User: The target is the TnsA-like heteromeric transposase endonuclease subunit from Streptomyces.

Target sequence: MSSQPVRGFTWRTQLKHRPGLEFLVSTGRKHGFESLEERAALLVLDFMTVIEVLPQPFALSFEHVDGHAGHTPDFLAVMGDGAHWLLDIRPAGLIGEMDAVKFAASREVAAACGWRYSVITGWRPHVLSGLDALSAQRRPLTDQLGCQPALLAAAADGPVAFGELVHATRLPAVGRAHAIHLLWHRRLGFDLSHPLGDSSLVWLAGWTELR

Starting nanobody, numbered sequentially along its chain: AVQLQASGGGFVQPGGSLRLSCAASGFTLSDWSIGWFRQAPGKEREFVSAIMQFGGFMYYADSVKGRFTISRDNSKNTVYLQMNSLRAEDTATYYCARSLYFNILGYPPESFYDVWGQGTQVTVSS

Structure prediction before any mutation:
Amino acid sequence: MSSQPVRGFTWRTQLKHRPGLEFLVSTGRKHGFESLEERAALLVLDFMTVIEVLPQPFALSFEHVDGHAGHTPDFLAVMGDGAHWLLDIRPAGLIGEMDAVKFAASREVAAACGWRYSVITGWRPHVLSGLDALSAQRRPLTDQLGCQPALLAAAADGPVAFGELVHATRLPAVGRAHAIHLLWHRRLGFDLSHPLGDSSLVWLAGWTELR
Amino acid sequence: AVQLQASGGGFVQPGGSLRLSCAASGFTLSDWSIGWFRQAPGKEREFVSAIMQFGGFMYYADSVKGRFTISRDNSKNTVYLQMNSLRAEDTATYYCARSLYFNILGYPPESFYDVWGQGTQVTVSS
């Protein structure tokens, strides 16, 4: 892990014993996690096509008004656009005063290094299970039947129900796997705030969702 | 100083459209989650839509899905809320706010937003 010195902080690179490993298609490697929330974050990073992930990249030591404190950020991630993200994961209901102090320190470090910073406060259970289900089709698929071009064409004129989209293919069972693959790789988009089902609207994804 | 400025409100007939803007000064908007909230008289403030700094995920309250679209223009350091097919129940003061927190399916609790814009009034009436 490459990190830069920061103002008013001391830090050291450390590796903790990792209780679990998660394979990410985007990096082609396994990455460590220490909680289910961290595993969920790794799944999200894979969905976003992360280039590199360093779990627990360093430990911070710093001073604040009530004394000395320490903190180990959960991940340092390099995204496809080259951005570096320092990430902490903490369920919203568990964030207390000392957490806010630690997050402020992490944000200062990120700023000094030219990194972005975010705290992930959780996920709804159906989103995690939905992304996990999509992940079943995240590996490359052979498309001998031409399902992917047919699916993209069927979505080209605007939002369409997922069930209708799949029926645009000659073999719906095979078409469904390719549709899920395209959703995982964000060639198709849908509303993550609800479970994916046959009535879910799906659209041709791209720049319009981020402009 | 760190500021958010919401604008673009007004009077509109039912079925009409408005585009709200939330312009940031003193910070880079794309480094933060940006949420739109609204408050009608006598009601609690409620979530409308959000765009996350990480991953660009976009969220909508069920009451506005399909009618409202959130977007971000990083070159103008501004987030927009395009409101179509407006209804009387959309009448409210609309606020934008920033947070360093995000949740895959929504928004952090209101207490996790540290900078709020002044509201802009939207009135939908025939």

Reply: All structures and binding effects discussed here are model predictions, not experimental findings.

User: For the first step, explain what D31W/F54H does to the nanobody's binding.

Reply: It is predicted to impair binding severely, so the starting design remains the reference. There, D31 in CDR1 forms a salt bridge with target R116, and F54 in CDR2 nestles among target L45, M48, M79, W85 and L87. The variant has no reliable pose. Losing the charge and putting a polar ring in a greasy pocket could both hurt, but this step cannot separate them.

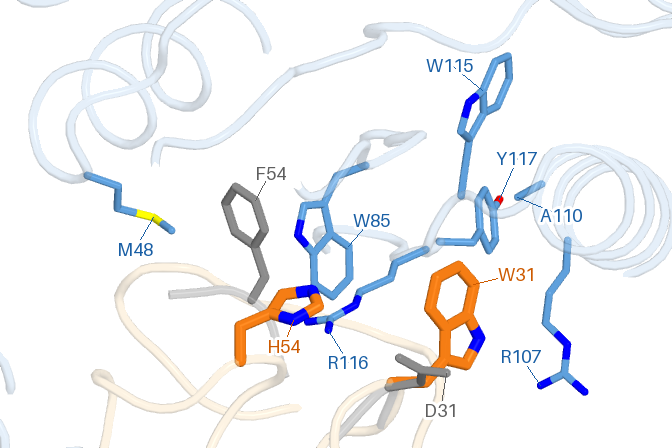
D31W/F54H laid onto the reference pose, with old side chains in gray, new ones in orange and target residues, including M48, W85 and R116, in blue. Here and below, any dashes link polar atoms that lie close in one sampled model; some don't hold up in repeat predictions, and the text doesn't count them.

User: Is the F54E variant a stronger binder than the reference?

Reply: No, it is predicted to be far weaker, and it cannot be placed on the target with confidence. Glutamate removes the ring that fills the pocket around target M48 and W85, and burying a charge among those nonpolar side chains is probably costly.

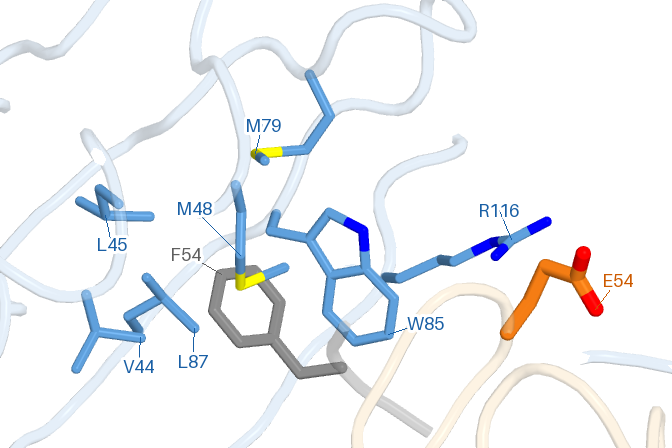
F54E laid onto the reference pose, with target L45, M48, M79, W85 and L87.

User: Compare Q53K/F54L with the reference: which binds more tightly?

Reply: The reference does, in the prediction. Its Q53, in CDR2, lies against target W85 and hydrogen-bonds to target S118, while the variant's contacts are uncertain. Lysine may suit that spot poorly, or leucine may fill the pocket less well than F54; neither mutation can be singled out.

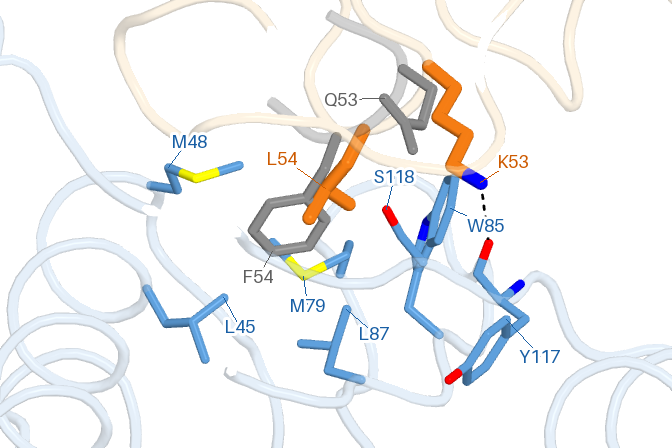
Q53K/F54L with target M48, W85, L87 and S118.

User: If the binder carried F54V, would its binding get stronger?

Reply: No, it is expected to weaken, though less than with F54E. No dependable pose emerges, but valine is probably too short to span the pocket from target L45 to W85 as phenylalanine does. Being hydrophobic seems insufficient here without the size or shape of the ring.

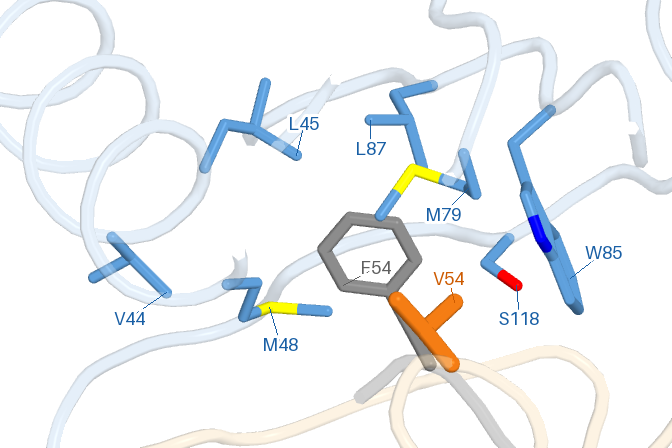
F54V among target L45, M48, M79, W85 and L87.

User: Is binding lost with Y101R?

Reply: Yes, predicted binding declines sharply. Y101 in CDR3 rests on target I95, F103, V119 and T121. The variant's placement is uncertain, but a flexible, charged side chain is a plausible mismatch for this largely nonpolar patch.

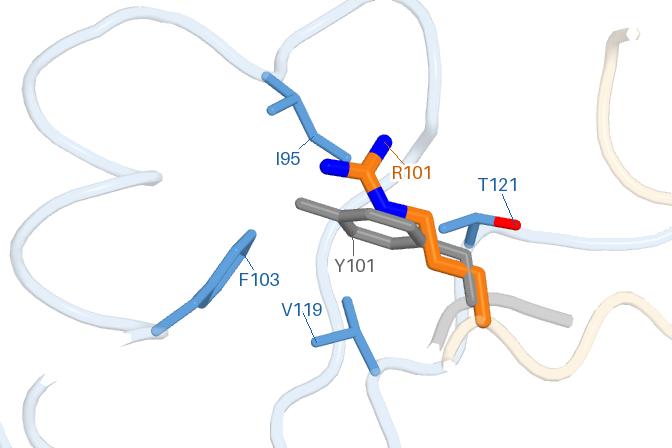
Y101R with target I95, F103, V119 and T121.

User: Explain what F57Y/N103Q does to binding.

Reply: It impairs computed binding. In the reference, F57 in CDR2 touches target M48, and N103 in CDR3 sits against target G122. The added hydroxyl or the longer amide side chain might fit poorly, but with paired mutations and no trustworthy pose, the cause stays open.

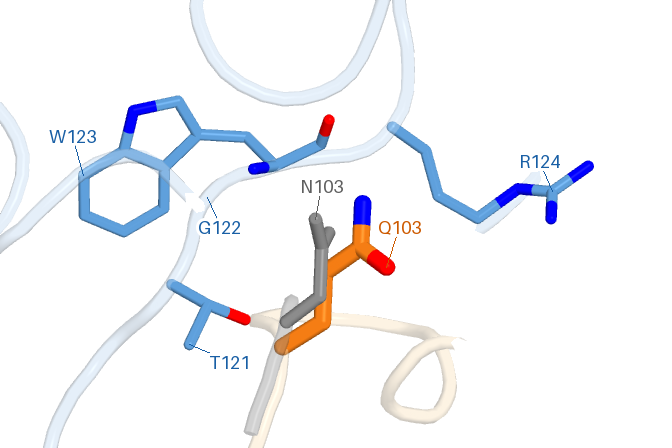
N103Q beside target T121, G122, W123 and R124.

User: Is the P108L variant a stronger binder than the reference?

Reply: Yes, it is predicted to be much stronger, and it becomes the reference. P108 in CDR3 makes no lasting contact with the target, whereas leucine leans on target T121. Binder I104 also gains a backbone hydrogen bond with target R124, while binder F112 loses touch with T121. Besides adding packing, replacing the rigid proline may let the loop settle more comfortably.

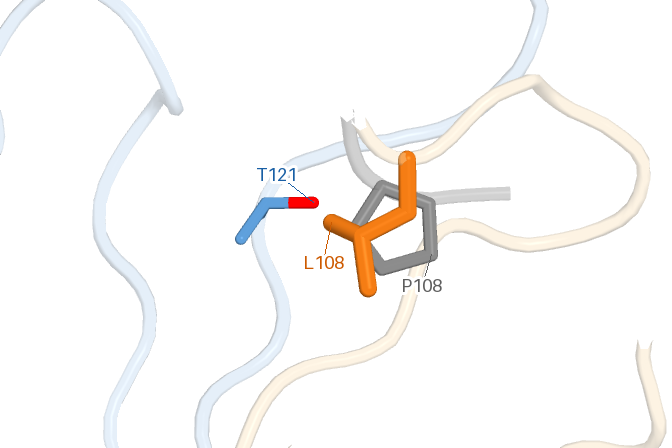
P108L next to target T121.

User: Which binds more tightly, Y101F or this new reference?

Reply: The reference does, by a wide computed margin. Phenylalanine keeps the ring that meets target I95, F103, V119 and T121, yet the variant has no reliable pose. This suggests that the tyrosine hydroxyl matters, although the contacts show no hydrogen bond to explain why.

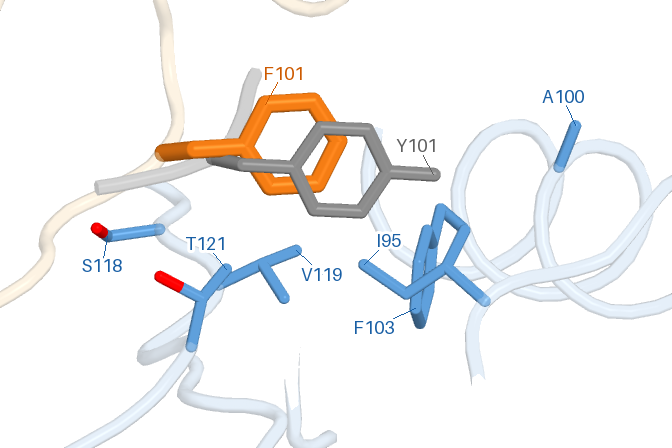
Y101F with target I95, A100, F103, V119 and T121.

User: If the binder carried I104Y, would its binding get stronger?

Reply: No, it is predicted to weaken instead. Like isoleucine, tyrosine at this CDR3 position contacts target V44 and W123 and keeps the backbone hydrogen bond with G122, but the one with target R124 disappears. Binder L100 and F102 also lose contacts along target S118 and V119. The polar tip may be awkward in these nonpolar surroundings, nudging the loop.

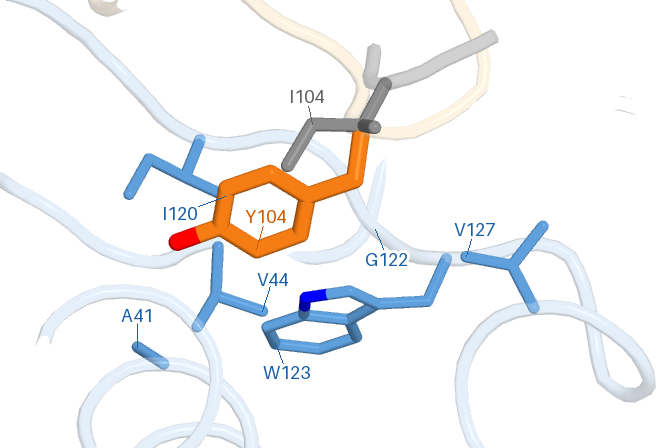
I104Y with target V44, G122, W123 and V127.

User: Is binding lost with L100N?

Reply: Yes, modelled binding declines. L100 in CDR3 lies against target R107, Y117 and V119. Asparagine hydrogen-bonds to R107 and keeps both the Y117 contact and the backbone pairing with V119. However, it gives up the other packing and a backbone hydrogen bond to target S118, and binder F102 stops packing against V119. The new polar bond apparently does not repay those losses.

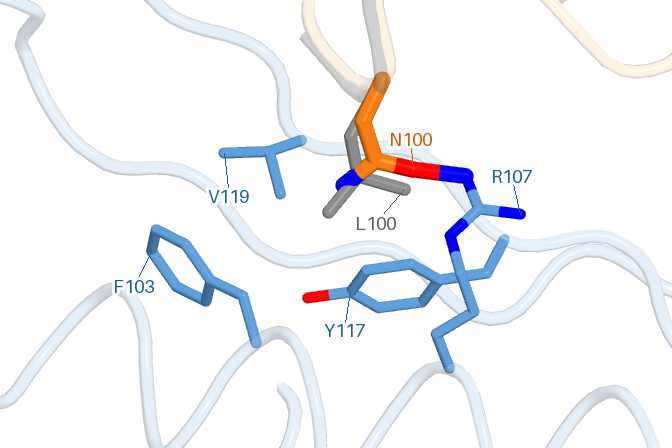
L100N with target F103, R107, Y117 and V119.

User: Explain what M58T/I104F does to binding.

Reply: It enhances predicted binding, and both mutations pass into the reference. F104 keeps target V44 and W123 and also reaches F47, V127, L131 and L192. Its backbone bond with target R124 drops out here, as does some packing by binder F102 and N103. In CDR2, M58 only grazes target L210 and R211, and threonine makes no stable contact. Fuller occupation of the hydrophobic pocket, by a ring without tyrosine's hydroxyl, is the likelier explanation, but neither mutation is tested alone.

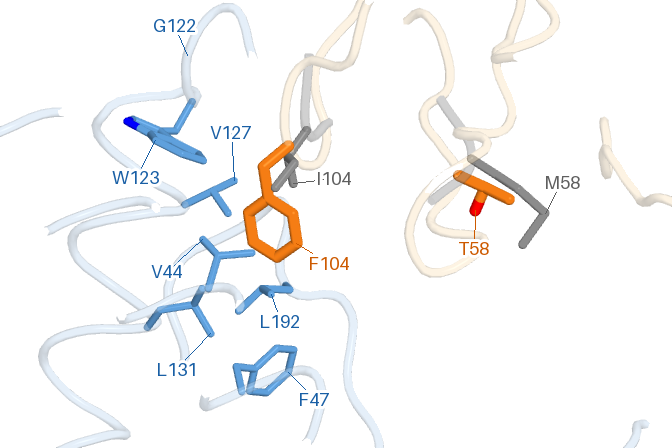
M58T/I104F with target V44, F47, W123, V127, L131 and L192.

User: Is the L105G variant a stronger binder than the reference?

Reply: No, the two are predicted to be about equivalent, and the reference keeps leucine. L105 in CDR3 rests on target V127 and L192, while glycine merely brushes target R124 and V127. Binder N103 gains a hydrogen bond to the backbone of target G122, which may compensate, or the leucine may simply contribute little.

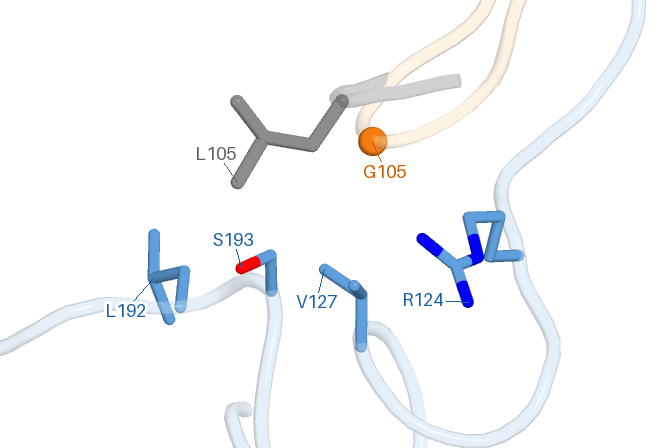
L105G near target R124, V127, L192 and S193.

User: Compare Q53A with the reference: which binds more tightly?

Reply: The Q53A variant does, in the prediction, so it becomes the reference. Alanine still touches target W85 but gives up glutamine's packing and hydrogen bond with target S118. Binder F102 now meets S118 and binder N103 meets target G122, while N103 loses a hydrogen bond to target T121 and binder F104 leaves target F47. A smaller residue may give CDR3 room to settle, though these mixed changes offer no clear explanation.

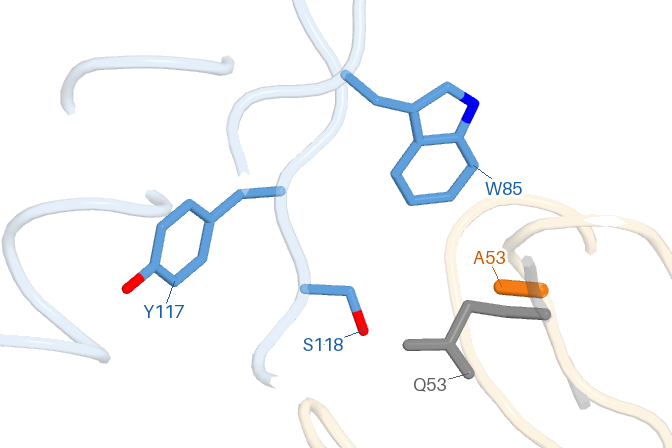
Q53A with target W85, Y117 and S118.

User: If the binder carried L105F, would its binding get stronger?

Reply: No, it is expected to weaken. Phenylalanine keeps leucine's contacts with target V127 and L192 and adds a backbone hydrogen bond to target R124, and binder N103 regains its bond to target T121. However, binder K65 now lies near the similarly charged R124. That repulsion, or strain from the larger ring, may outweigh the added bonds.

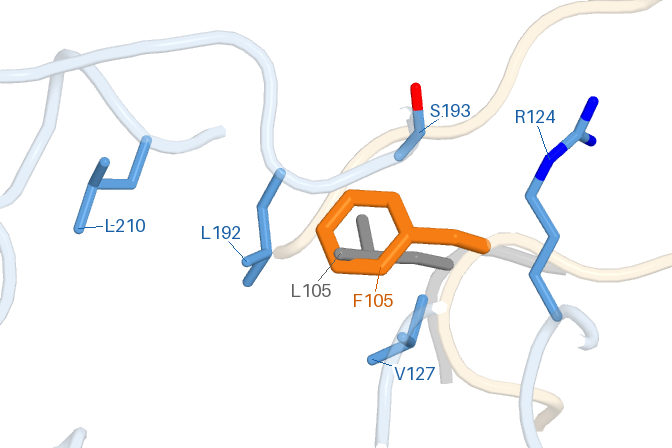
L105F with target R124, V127 and L192.

User: Is binding lost with F112G?

Reply: Yes, computed binding falls steeply. F112 in CDR3 covers target A92 and I95, and glycine has no side chain to do so. Binder Y59 and F104 also lose contacts with target R124, and binder L108 leaves target T121. The ring probably braces the loop as well as touching the target.

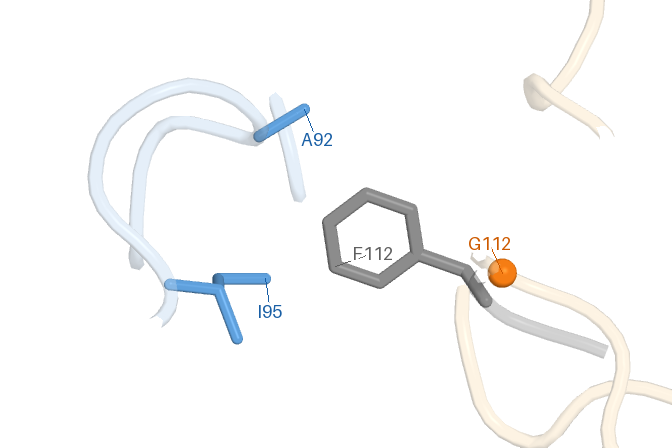
F112G beside target A92 and I95.

User: Explain what S30H does to binding.

Reply: It is predicted to impair binding. S30 in CDR1 only skims target W85 and R116, whereas histidine presses against R116 and hydrogen-bonds to it. Meanwhile, binder D31 loses its packing against R116, and binder L100 its packing against target Y117. The new contacts may displace more useful ones.

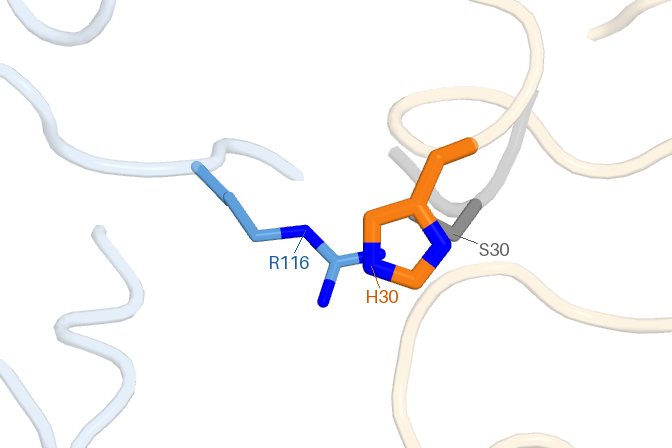
S30H next to target R116.

User: Is the Y101H variant a stronger binder than the reference?

Reply: No, it is modelled as far weaker. Histidine retains target F103, V119 and T121 but no longer reaches I95, and binder L108 slips off T121. Taken with Y101F and Y101R, this suggests that the site needs tyrosine's full shape, ring and hydroxyl together.

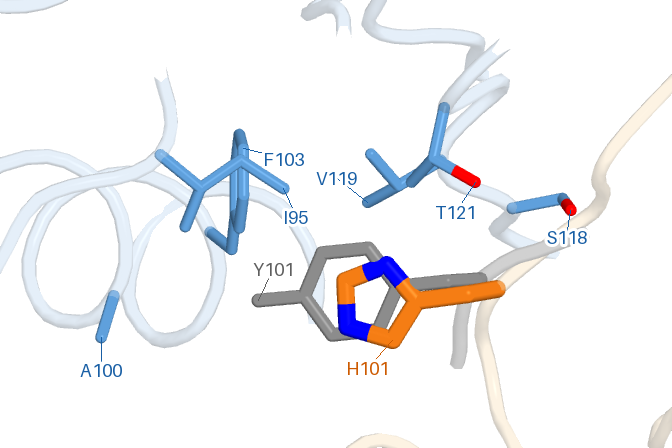
Y101H with target I95, F103, V119 and T121.

User: Compare Y101V/F104I with the reference: which binds more tightly?

Reply: The reference does, by a large predicted margin. V101 holds on to target F103 and V119 but loses I95 and T121. I104 touches only target W123, without the backbone bonds to G122 and R124. The whole pose shifts, separating binder F54 from target M79 and binder F57 from target F47, and breaking the salt bridge from binder K65 to target D191. Earlier steps make the missing tyrosine a suspect, but both mutations may contribute.

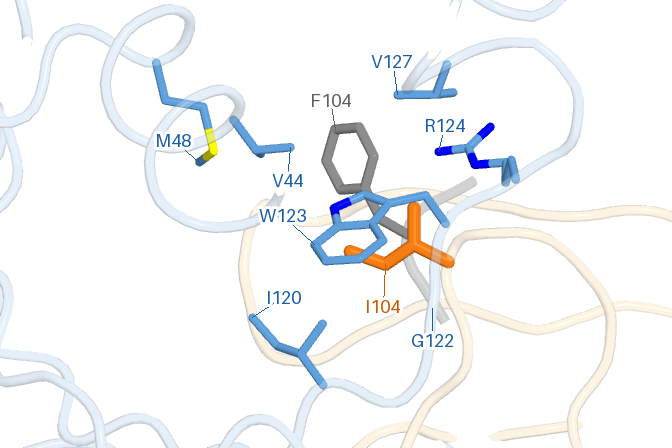
F104I with target V44, G122, W123, R124 and V127.

User: Which design ranks highest overall?

Reply: The one carrying Q53A/M58T/I104F/P108L, which is predicted to bind far better than the starting design and has a confidently modelled interface.

Its sequence: AVQLQASGGGFVQPGGSLRLSCAASGFTLSDWSIGWFRQAPGKEREFVSAIMAFGGFTYYADSVKGRFTISRDNSKNTVYLQMNSLRAEDTATYYCARSLYFNFLGYLPESFYDVWGQGTQVTVSS

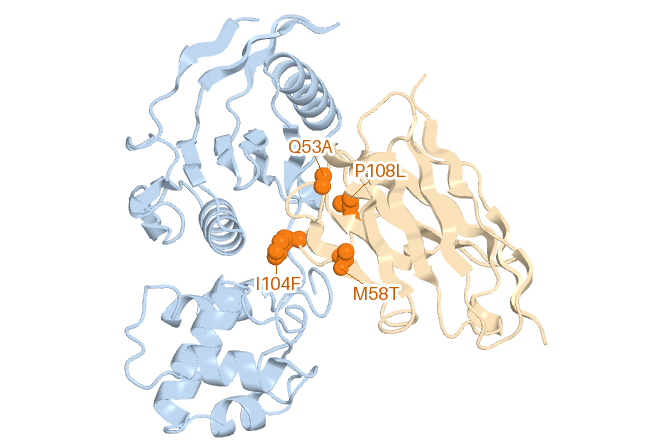
The whole complex, with the target in pale blue, the binder in pale orange and the Q53A/M58T/I104F/P108L side chains as orange spheres.

User: What does this target want from a binder?

Reply: The predictions favor a CDR3 whose backbone, at positions 100, 102 and 104, hydrogen-bonds along target S118 to R124, with well-fitted, mostly nonpolar side chains around it. The main anchors are aromatic: F54 in the pocket around target M48 and W85, Y101 on target I95 and F103, and F112 on target A92 and I95. They also favor leucine at binder positions 100 and 108, a small residue at 53, and probably phenylalanine at 104, whose gain appears only alongside M58T. Salt bridges join binder D31 to target R107 and R116, and binder K65 to target D191, though their value is not tested separately.

The predictions argue against charged or smaller residues at binder position 54, any tested replacement for Y101, asparagine at 100, tyrosine at 104, proline at 108 and glycine at 112. Position 105 tolerates losing its side chain, but a ring there or at 30 lowers predicted binding despite adding hydrogen bonds. On this surface, a close fit appears to count for more than extra polar contacts.